# Design review: a minibinder against a CENP-V/GFA domain-containing protein

The starting design is a helical minibinder of 79 residues, and modeling cannot settle on how it sits against its target, a CENP-V/GFA domain-containing protein from Alphaproteobacteria. All structures and binding outcomes here are computed predictions, and none comes from an experiment.

Target sequence: MWPGGLPRLQPDGEQAMTTKTGSCLCGARAYEIDGEIDAVWICHCSLCRKASGGNGNAILIVPRSQFRWVRGEDHGVTFALRETYTITRCQTCGTPLPAEADEANIYVTAGTLDVPLGKGIRTHLFCASRADWDKDQDDVRYFDARSTGAG

Starting binder sequence: GREERLRRIREEAERLLEEAVRTGAVDAPGISQLMMILIVASQGSPSMLRRFKEQNGIPEDVPVEEAAERALELFRRRQ

A model of the two together, with the target as the first chain:
């Protein structure tokens, strides 16, 4: 369907059901994850809130053997928040991107996935440090897109 | 019981992680170790637990609560 609409997407048969892809906002850095992926966890401590700029840092822990950069592996900049605590971001757009957790594992920032994960957040760390605006609220409104005056 | 041991492990790892974040005295591998302990003691997927044991030199037949306890002790020795 060409005129006036988005092209119809092809079925994604080549990337098999076990391959997940992700990228930074500008697209300069991109990665792939093969194989089984565990559920997401999120840390709500004040450092993670500040490092992400949001309510916490939501990540996957992925074995190094299952992770590969497909574009821009060397296109990151690493900042030391403290002597022993670092974050890595895309040097063009600033997206917080996967970084080594240890010799065997990669922390993958869950928000940079380009495809559905099929799993939710199963663990919340440091809930006592959640921002007051992030806690459960009454009268929450949900919209599938921008607000349309639904009530 | 097993659940009580896991609860104690989660509480201790969470306490240590909070202190590590607050003070900055623990390096990135140490932070990762504490996070891994919390995750396996919380959700414990078979594949993650297997990899956790391998990384910590823990035999596969060791149950999760003991594996997490051993990993926590290894963390303390490195501090």
């Amino acid at each position: 369907m060409w005129p006036g609409g988005l092209p119809r997407l092809q079925p994604d048969g080549e990337q098999a059901m076990t391959t997940k892809t992700g990228s930074c906002l500008c697209g300069a850095r991109a990665y792939e994850i093969d194989g089984e992926i565990d559920a997401v966890w999120i840390c709500h401590c004040s450092l993670c809130r500040k490092a992400s700029g949001g309510n916490g840092n939501a990540i996957l822990i992925v074995p190094r053997s299952q992770f590969r950069w497909v574009r821009g592996e060397d296109h990151g900049v690493t900042f030391a928040l403290r002597e022993t605590y670092t974050i890595t971001r895309c040097q063009t757009c600033g997206t917080p991107l996967p970084a080594e957790a240890d010799e065997a594992n990669i922390y993958v920032t869950a928000g940079t996935l380009d495809v559905p994960l099929g799993k939710g957040i199963r663990t919340h760390l440091f809930c006592a440090s959640r921002a007051d605006w992030d806690k459960d609220q009454d009268d929450v409104r949900y919209f599938d897109a921008r607000s349309t005056g639904a009530g | 019981g097993r659940e009580e041991r896991l609860r104690r492990i989660r509480e201790e790892a969470e306490r240590l992680l909070e202190e590590a974040v607050r003070t900055g005295a623990v390096d990135a591998p140490g932070i990762s170790q504490l996070m891994m302990i919390l995750i396996v003691a919380s959700q414990g997927s078979p594949s993650m637990l297997r990899r956790f044991k391998e990384q910590n030199g823990i035999p596969e037949d060791v149950p999760v609560e003991e594996a997490a306890e051993r990993a926590l002790e290894l963390f303390r020795r490195r501090q």

Each variant is built on, and compared with, the best design so far, called the parent. Substitutions are always in the binder.

## 1. L17->F and L38->Y

Put simply, with L17->F and L38->Y the binder is predicted to stick to the target about as well as before. F17, in helix 1, rests against target F126, and Y38, in helix 2, against target L125. Both aromatic rings find hydrophobic partners, but the parent has no reliable pose to compare with. Neither substitution is kept.

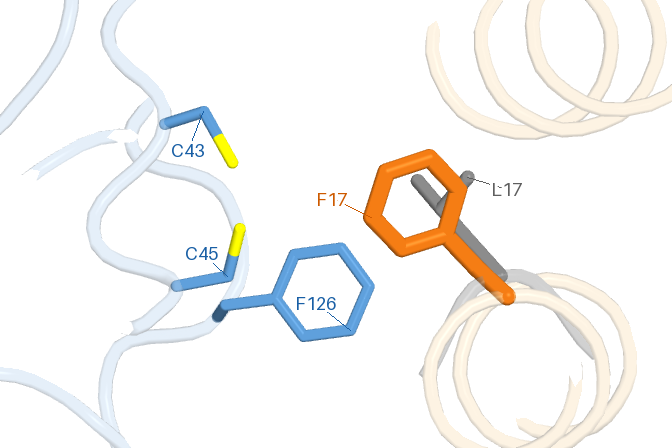
L17->F near target C43, C45 and F126, with the old side chain in gray, the new one in orange and target residues in blue. In every panel, a dashed line is a polar contact in that particular model; the text follows the consensus of the predictions, so the two can differ.

## 2. I31->H and S45->E

The I31->H and S45->E changes greatly help predicted binding. The binder now has a defined pose, with H31 of helix 2 against target T84 and the loop residue E45 against target D38. Histidine plausibly suits a small polar neighbor like threonine, whereas two adjacent acids should repel. The contacts do not explain so large a gain, and neither substitution can be credited alone. This variant becomes the parent.

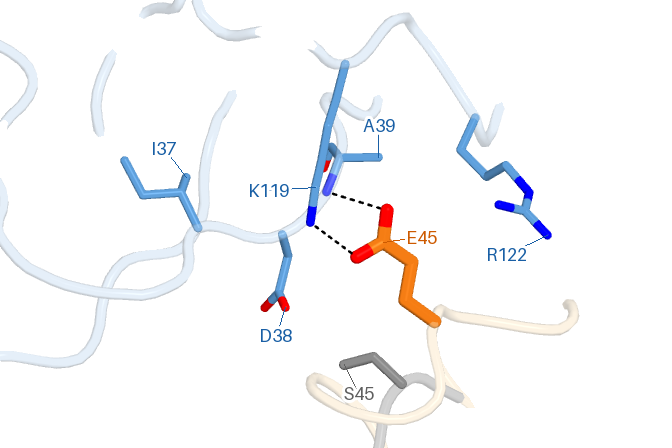
S45->E with target I37, D38, A39, K119 and R122.

## 3. M36->Y

Modeling suggests that, upon M36->Y, the binder gains affinity. In helix 2, methionine lies against target I61 and N105, while tyrosine retains only the I61 contact. Elsewhere, binder S47 meets target E36 and the backbone of binder M48 hydrogen-bonds to target D38, although binder V21 loses its backbone hydrogen bond to target R82. A rigid ring against I61 may seat the binder so that helix 3 engages better. Y36 is carried forward.

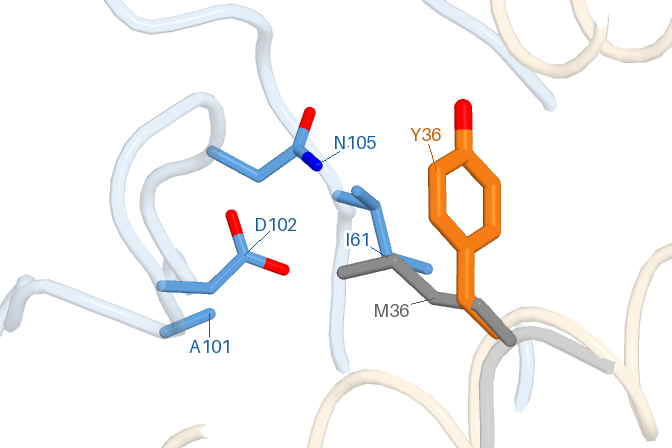
M36->Y with target I61, A101, D102 and N105.

## 4. A25->L and D27->Y

With A25->L and D27->Y, the binder is expected to stick far less tightly. Both positions lie in the loop before helix 2, where A25 grazes target T84 and D27 grazes target E83 and T84. The variant has no dependable pose. Larger side chains may crowd this close approach or reshape the loop, though either substitution could be responsible. The parent stands.

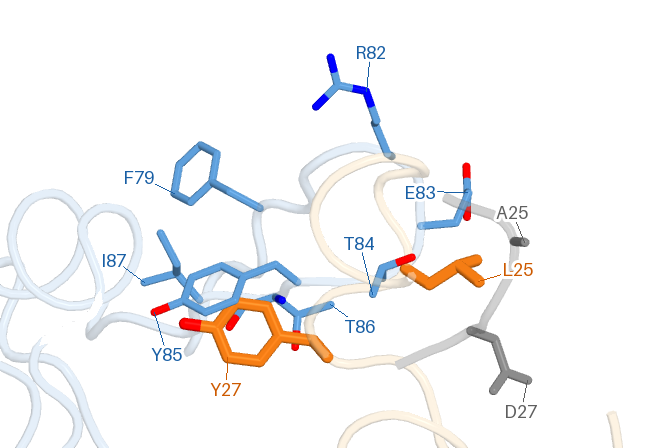
A25->L and D27->Y, laid onto the parent's pose, with target R82, E83, T84 and Y85.

## 5. I39->M

The I39->M change hurts predicted binding. I39, in helix 2, leans on target W41, and methionine keeps that contact while also reaching target I61. Binder V21 regains its backbone bond to target R82, but binder Q43 loses a hydrogen bond to target T123. The extra reach may not repay that loss and the cost of ordering a more flexible side chain. I39 stays.

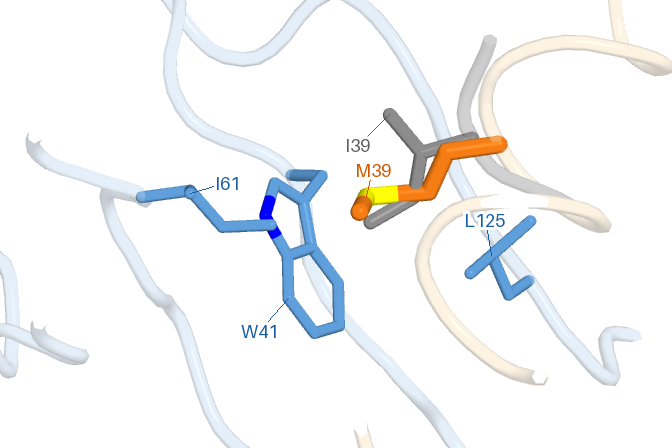
I39->M with target W41, I61 and L125.

## 6. Q43->S and M48->F

Modeling suggests that, upon Q43->S and M48->F, the binder gains affinity. The loop residue Q43 touches and hydrogen-bonds to target T123, whereas serine only brushes target T123 and W41. In helix 3, F48 preserves methionine's backbone hydrogen bond and contact with target D38, and extends onto target W41 and I61.

Binder Y36 now touches and hydrogen-bonds to target D102, and binder V21 recovers its bond to target R82. Binder S32 stops leaning on target Y107, and binder M35 leaves target W41. Covering the hydrophobic W41 and I61 surface with a ring is an attractive explanation, but this variant does not separate the substitutions. Both enter the new parent.

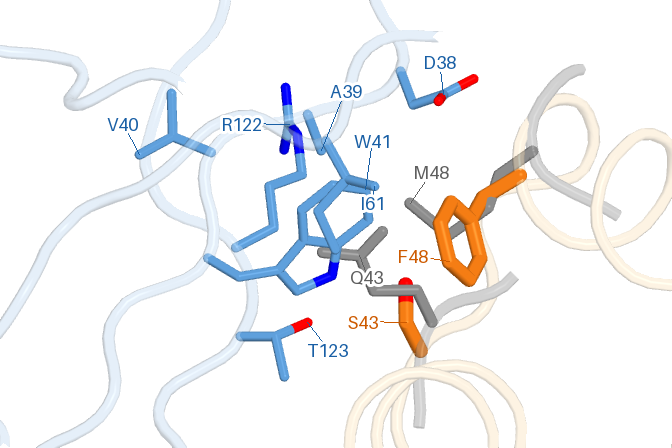
Q43->S and M48->F with target D38, W41, I61 and T123.

## 7. A28->E and P29->V

Put simply, A28->E and P29->V make the modeled binder stick less tightly. At the start of helix 2, E28 keeps alanine's backbone-to-backbone hydrogen bond with target E83 and adds contact with target T86. V29 touches target D102, as proline does. Binder E45 also moves close to the like-charged target D38. Added acid near an acidic surface, or the loss of proline's rigidity, could account for the decline. The pair is dropped.

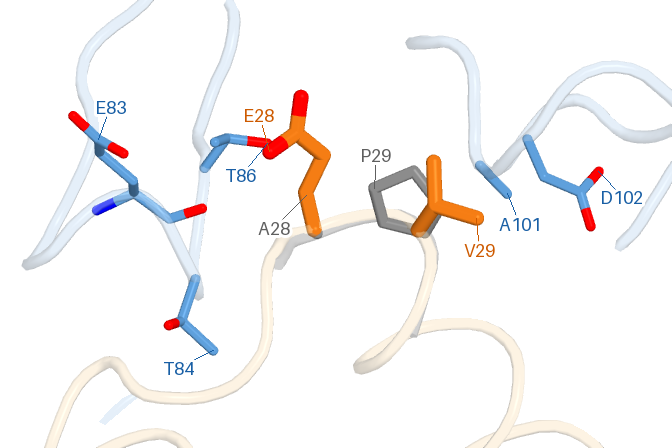
A28->E and P29->V with target E83, T84, T86 and D102.

## 8. G24->E and E45->Y

The G24->E and E45->Y changes badly hurt predicted binding. G24, in the loop after helix 1, skims target R82 and T84, and glutamate rests on R82 without forming a salt bridge. E45 touches target A39, while tyrosine touches both A39 and D38 of the target. These contacts do not explain the large loss, although the loop may need a backbone shape that glycine adopts most easily. The parent is unchanged.

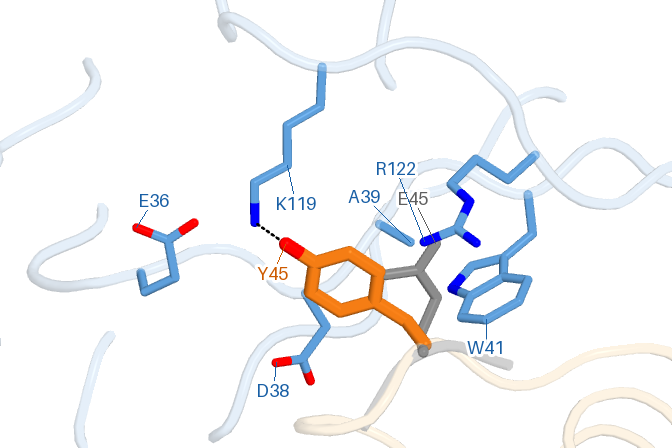
E45->Y with target D38, A39, W41 and R122.

## 9. Q55->I

Modeling suggests that, upon Q55->I, the binder loses affinity. Q55, in helix 3, lies against target A104 and hydrogen-bonds to target N105. Isoleucine keeps the A104 contact, but its side chain cannot form that bond. Binder F48 also loses its packing against target D38 and W41, while binder S32 and M35 return to target Y107 and W41, respectively. The amide probably helps hold helix 3 in place, and Q55 is retained.

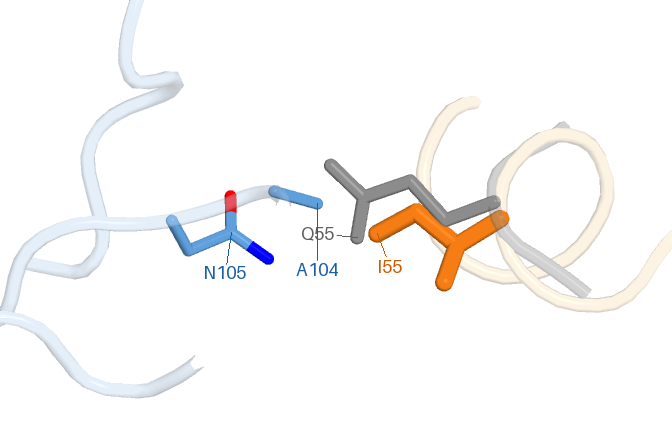
Q55->I with target A104 and N105.

## 10. A28->I

With A28->I, the binder is predicted to stick less tightly. The backbone bond to target E83 persists, and isoleucine adds contact with target T86, as glutamate does in variant 7. Since this substitution is alone and uncharged, size or shape is the likelier problem at this position, though the contacts show no clear defect. A28 stays.

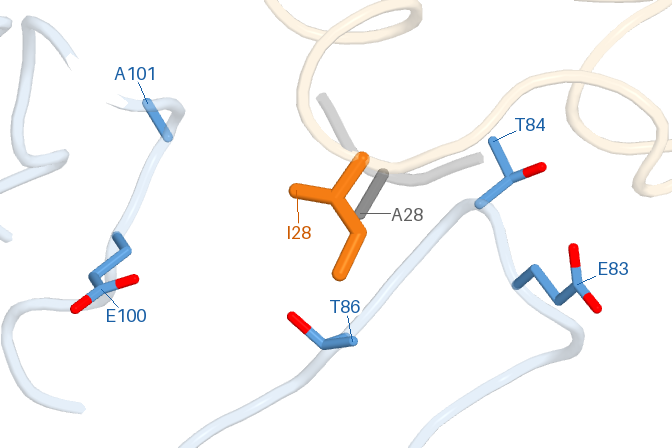
A28->I with target E83, T84, T86 and A101.

## 11. P29->R and R51->I

The P29->R and R51->I changes strongly weaken predicted binding. R29 trades proline's contact with target D102 for a salt bridge to target E103. In helix 3, R51 forms a salt bridge with target D38, hydrogen-bonds to target N105 and the backbone of target I61, and lies against target P63. Isoleucine keeps only the P63 contact.

Binder F48 also leaves target W41 and binder E45 approaches target D38, while binder M35 and Y36 pick up target W41 and Y107, respectively. Losing arginine's polar network is the likeliest cause, although the proline substitution may contribute. Neither is kept.

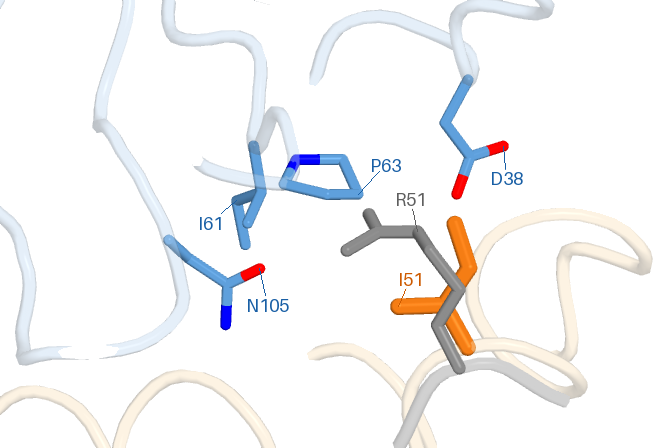
R51->I with target D38, I61, P63 and N105.

## 12. R50->H

Modeling suggests that, upon R50->H, the binder roughly retains its affinity. R50, in helix 3, forms a salt bridge with target E36, whereas the shorter histidine makes no lasting target contact. The bridge appears to add little, perhaps because water competes for the charges. With no clear gain, the parent keeps R50.

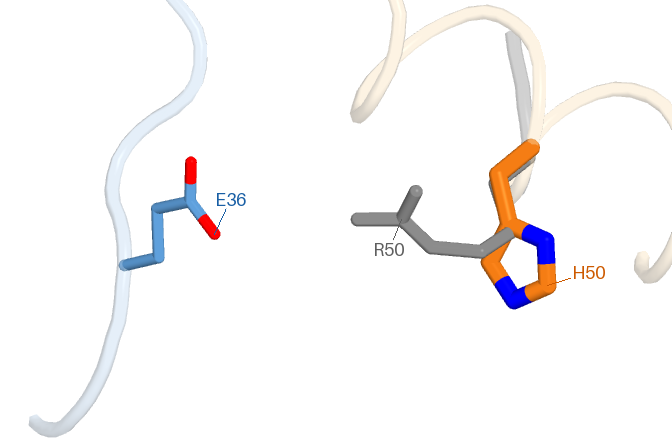
R50->H with target E36.

## 13. A28->K and F48->L

Put simply, A28->K and F48->L make the modeled binder stick less tightly. K28 keeps the backbone bond to target E83, hydrogen-bonds to target T86 and reaches target Y107. L48 preserves the interactions with target D38 but falls short of target W41 and I61.

Binder Y36 loses its hold on target D102 and its hydrogen bond to target N105. Binder S32 and M35 regain their earlier contacts, and binder E45 nears target D38. The result fits preferences for a small residue at 28 and a ring at 48, without isolating either. The parent stands.

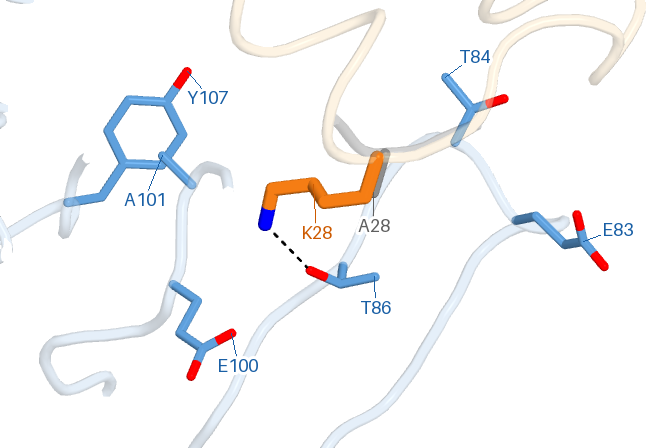
A28->K with target E83, T84, T86 and Y107.

## 14. Y36->K and E45->R

The Y36->K and E45->R changes are very damaging to predicted binding. In the parent, Y36 nestles against target I61, D102 and N105 and hydrogen-bonds to D102 and N105, while E45 touches target A39. The variant cannot be placed reliably, even though positive charges might seem suited to the nearby target acids. Lysine may be a poor cover for hydrophobic I61, but R45 could share the blame. Both are discarded.

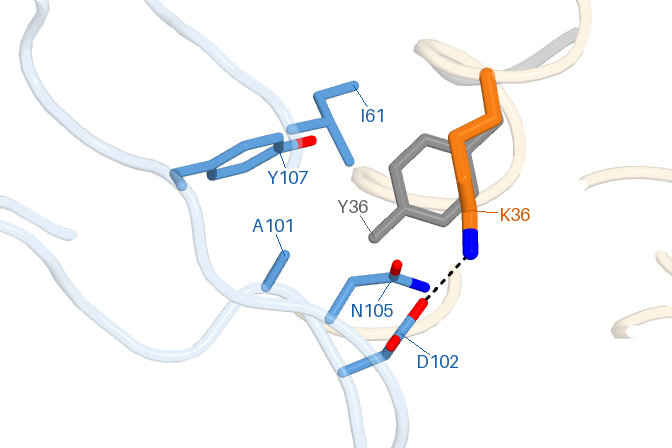
Y36->K with target I61, A101, D102, N105 and Y107.

## 15. Y36->F

Modeling suggests that, upon Y36->F, affinity stays about the same. Removing the hydroxyl removes the hydrogen bonds to target D102 and N105, but phenylalanine still lies against target I61 and N105 and exchanges the D102 contact for target Y107. Taken with variant 3, this implies that the ring matters more than the hydroxyl. Y36 remains in the parent.

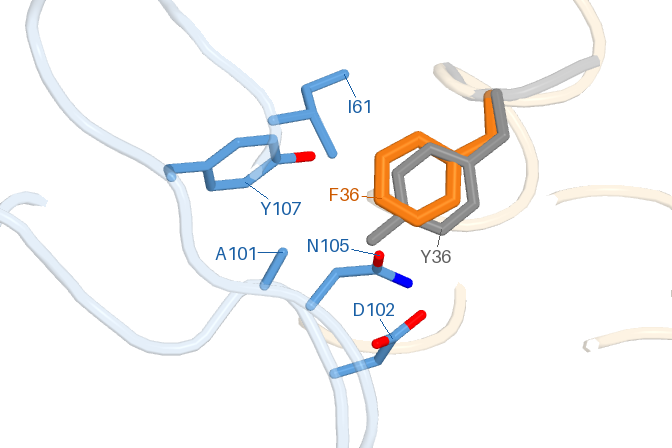
Y36->F with target I61, D102, N105 and Y107.

## 16. E18->L and V21->F

With E18->L and V21->F, the binder is expected to stick less tightly. In helix 1, L18 touches target F126 as glutamate does, and F21 retains valine's contact with target L47 and backbone bond to target R82. Binder P29 loses contact with target D102. The added hydrophobic bulk finds no new partners and may nudge the binder out of position. The pair is not adopted.

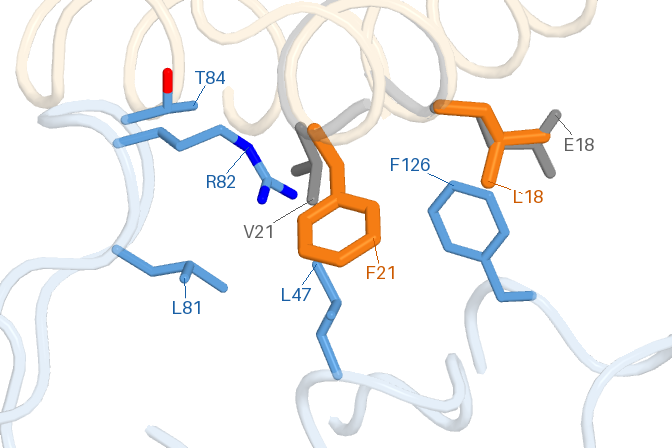
E18->L and V21->F with target L47, R82 and F126.

## 17. R22->E and I39->V

The R22->E and I39->V changes hurt predicted binding. Position 22, in helix 1, only grazes target R82 with either charge, and V39 still touches target W41. Binder H31, S32 and M35 gain contacts with target Y85, Y107 and W41, respectively, but binder E18 leaves target F126 and binder Y36 leaves target D102. Valine may fill its space less well than isoleucine, though the charge reversal clouds that inference. The parent stands.

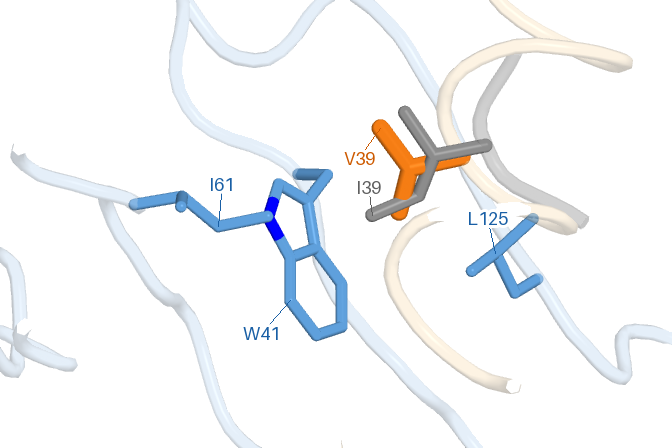
I39->V with target W41, I61 and L125.

## The best design

Variant 6 is the best overall, carrying I31->H, M36->Y, Q43->S, S45->E and M48->F. It is predicted to bind far better than the starting design, with a confidently modeled interface.

Final binder sequence: GREERLRRIREEAERLLEEAVRTGAVDAPGHSQLMYILIVASSGEPSFLRRFKEQNGIPEDVPVEEAAERALELFRRRQ

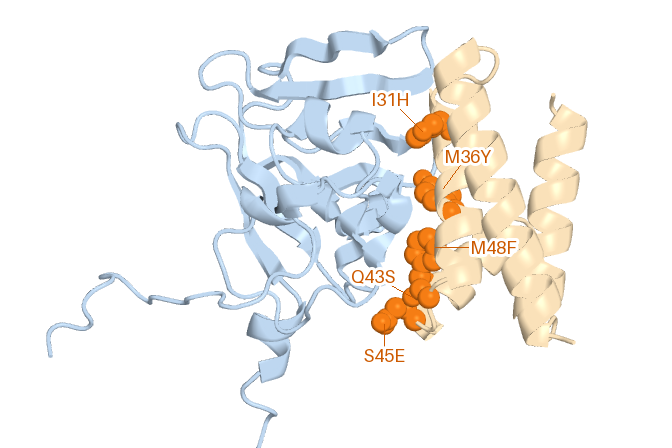
The final complex, with the target in pale blue, the binder in pale orange and side chains that differ from the start as orange spheres.

## What this target wants

The predictions favor hydrophobic cover over target W41 and I61. Binder position 36 does well with either tyrosine or phenylalanine, position 39 with isoleucine, and position 48 probably with an aromatic ring. Beside this patch, they favor polar side chains in helix 3: Q55 for target N105 and, on paired evidence, R51 for target D38, N105 and the I61 backbone. The salt bridge from binder R50 appears dispensable.

The modeled interface also rests on backbone hydrogen bonds from binder V21, V26 and A28 to target R82, T84 and E83, respectively. Alanine is favored at 28, and the compact loop before it is best left intact. Binder H31 and E45 arrive together with the large predicted gain, so both are worth retaining. Binder E14, L17, E18 and L38 surround target F126, binder S32 hydrogen-bonds to target A101 and Y107, and binder S47 to target E36 and D38.

The predictions argue against enlarging binder position 28 or replacing the polar groups at 51 and 55 with hydrocarbon. More tentatively, they disfavor bulk at 21, 24, 25 and 27, replacing P29, and lysine at 36. An added contact is not enough, since several variants touch more of the target and are still predicted to bind less well.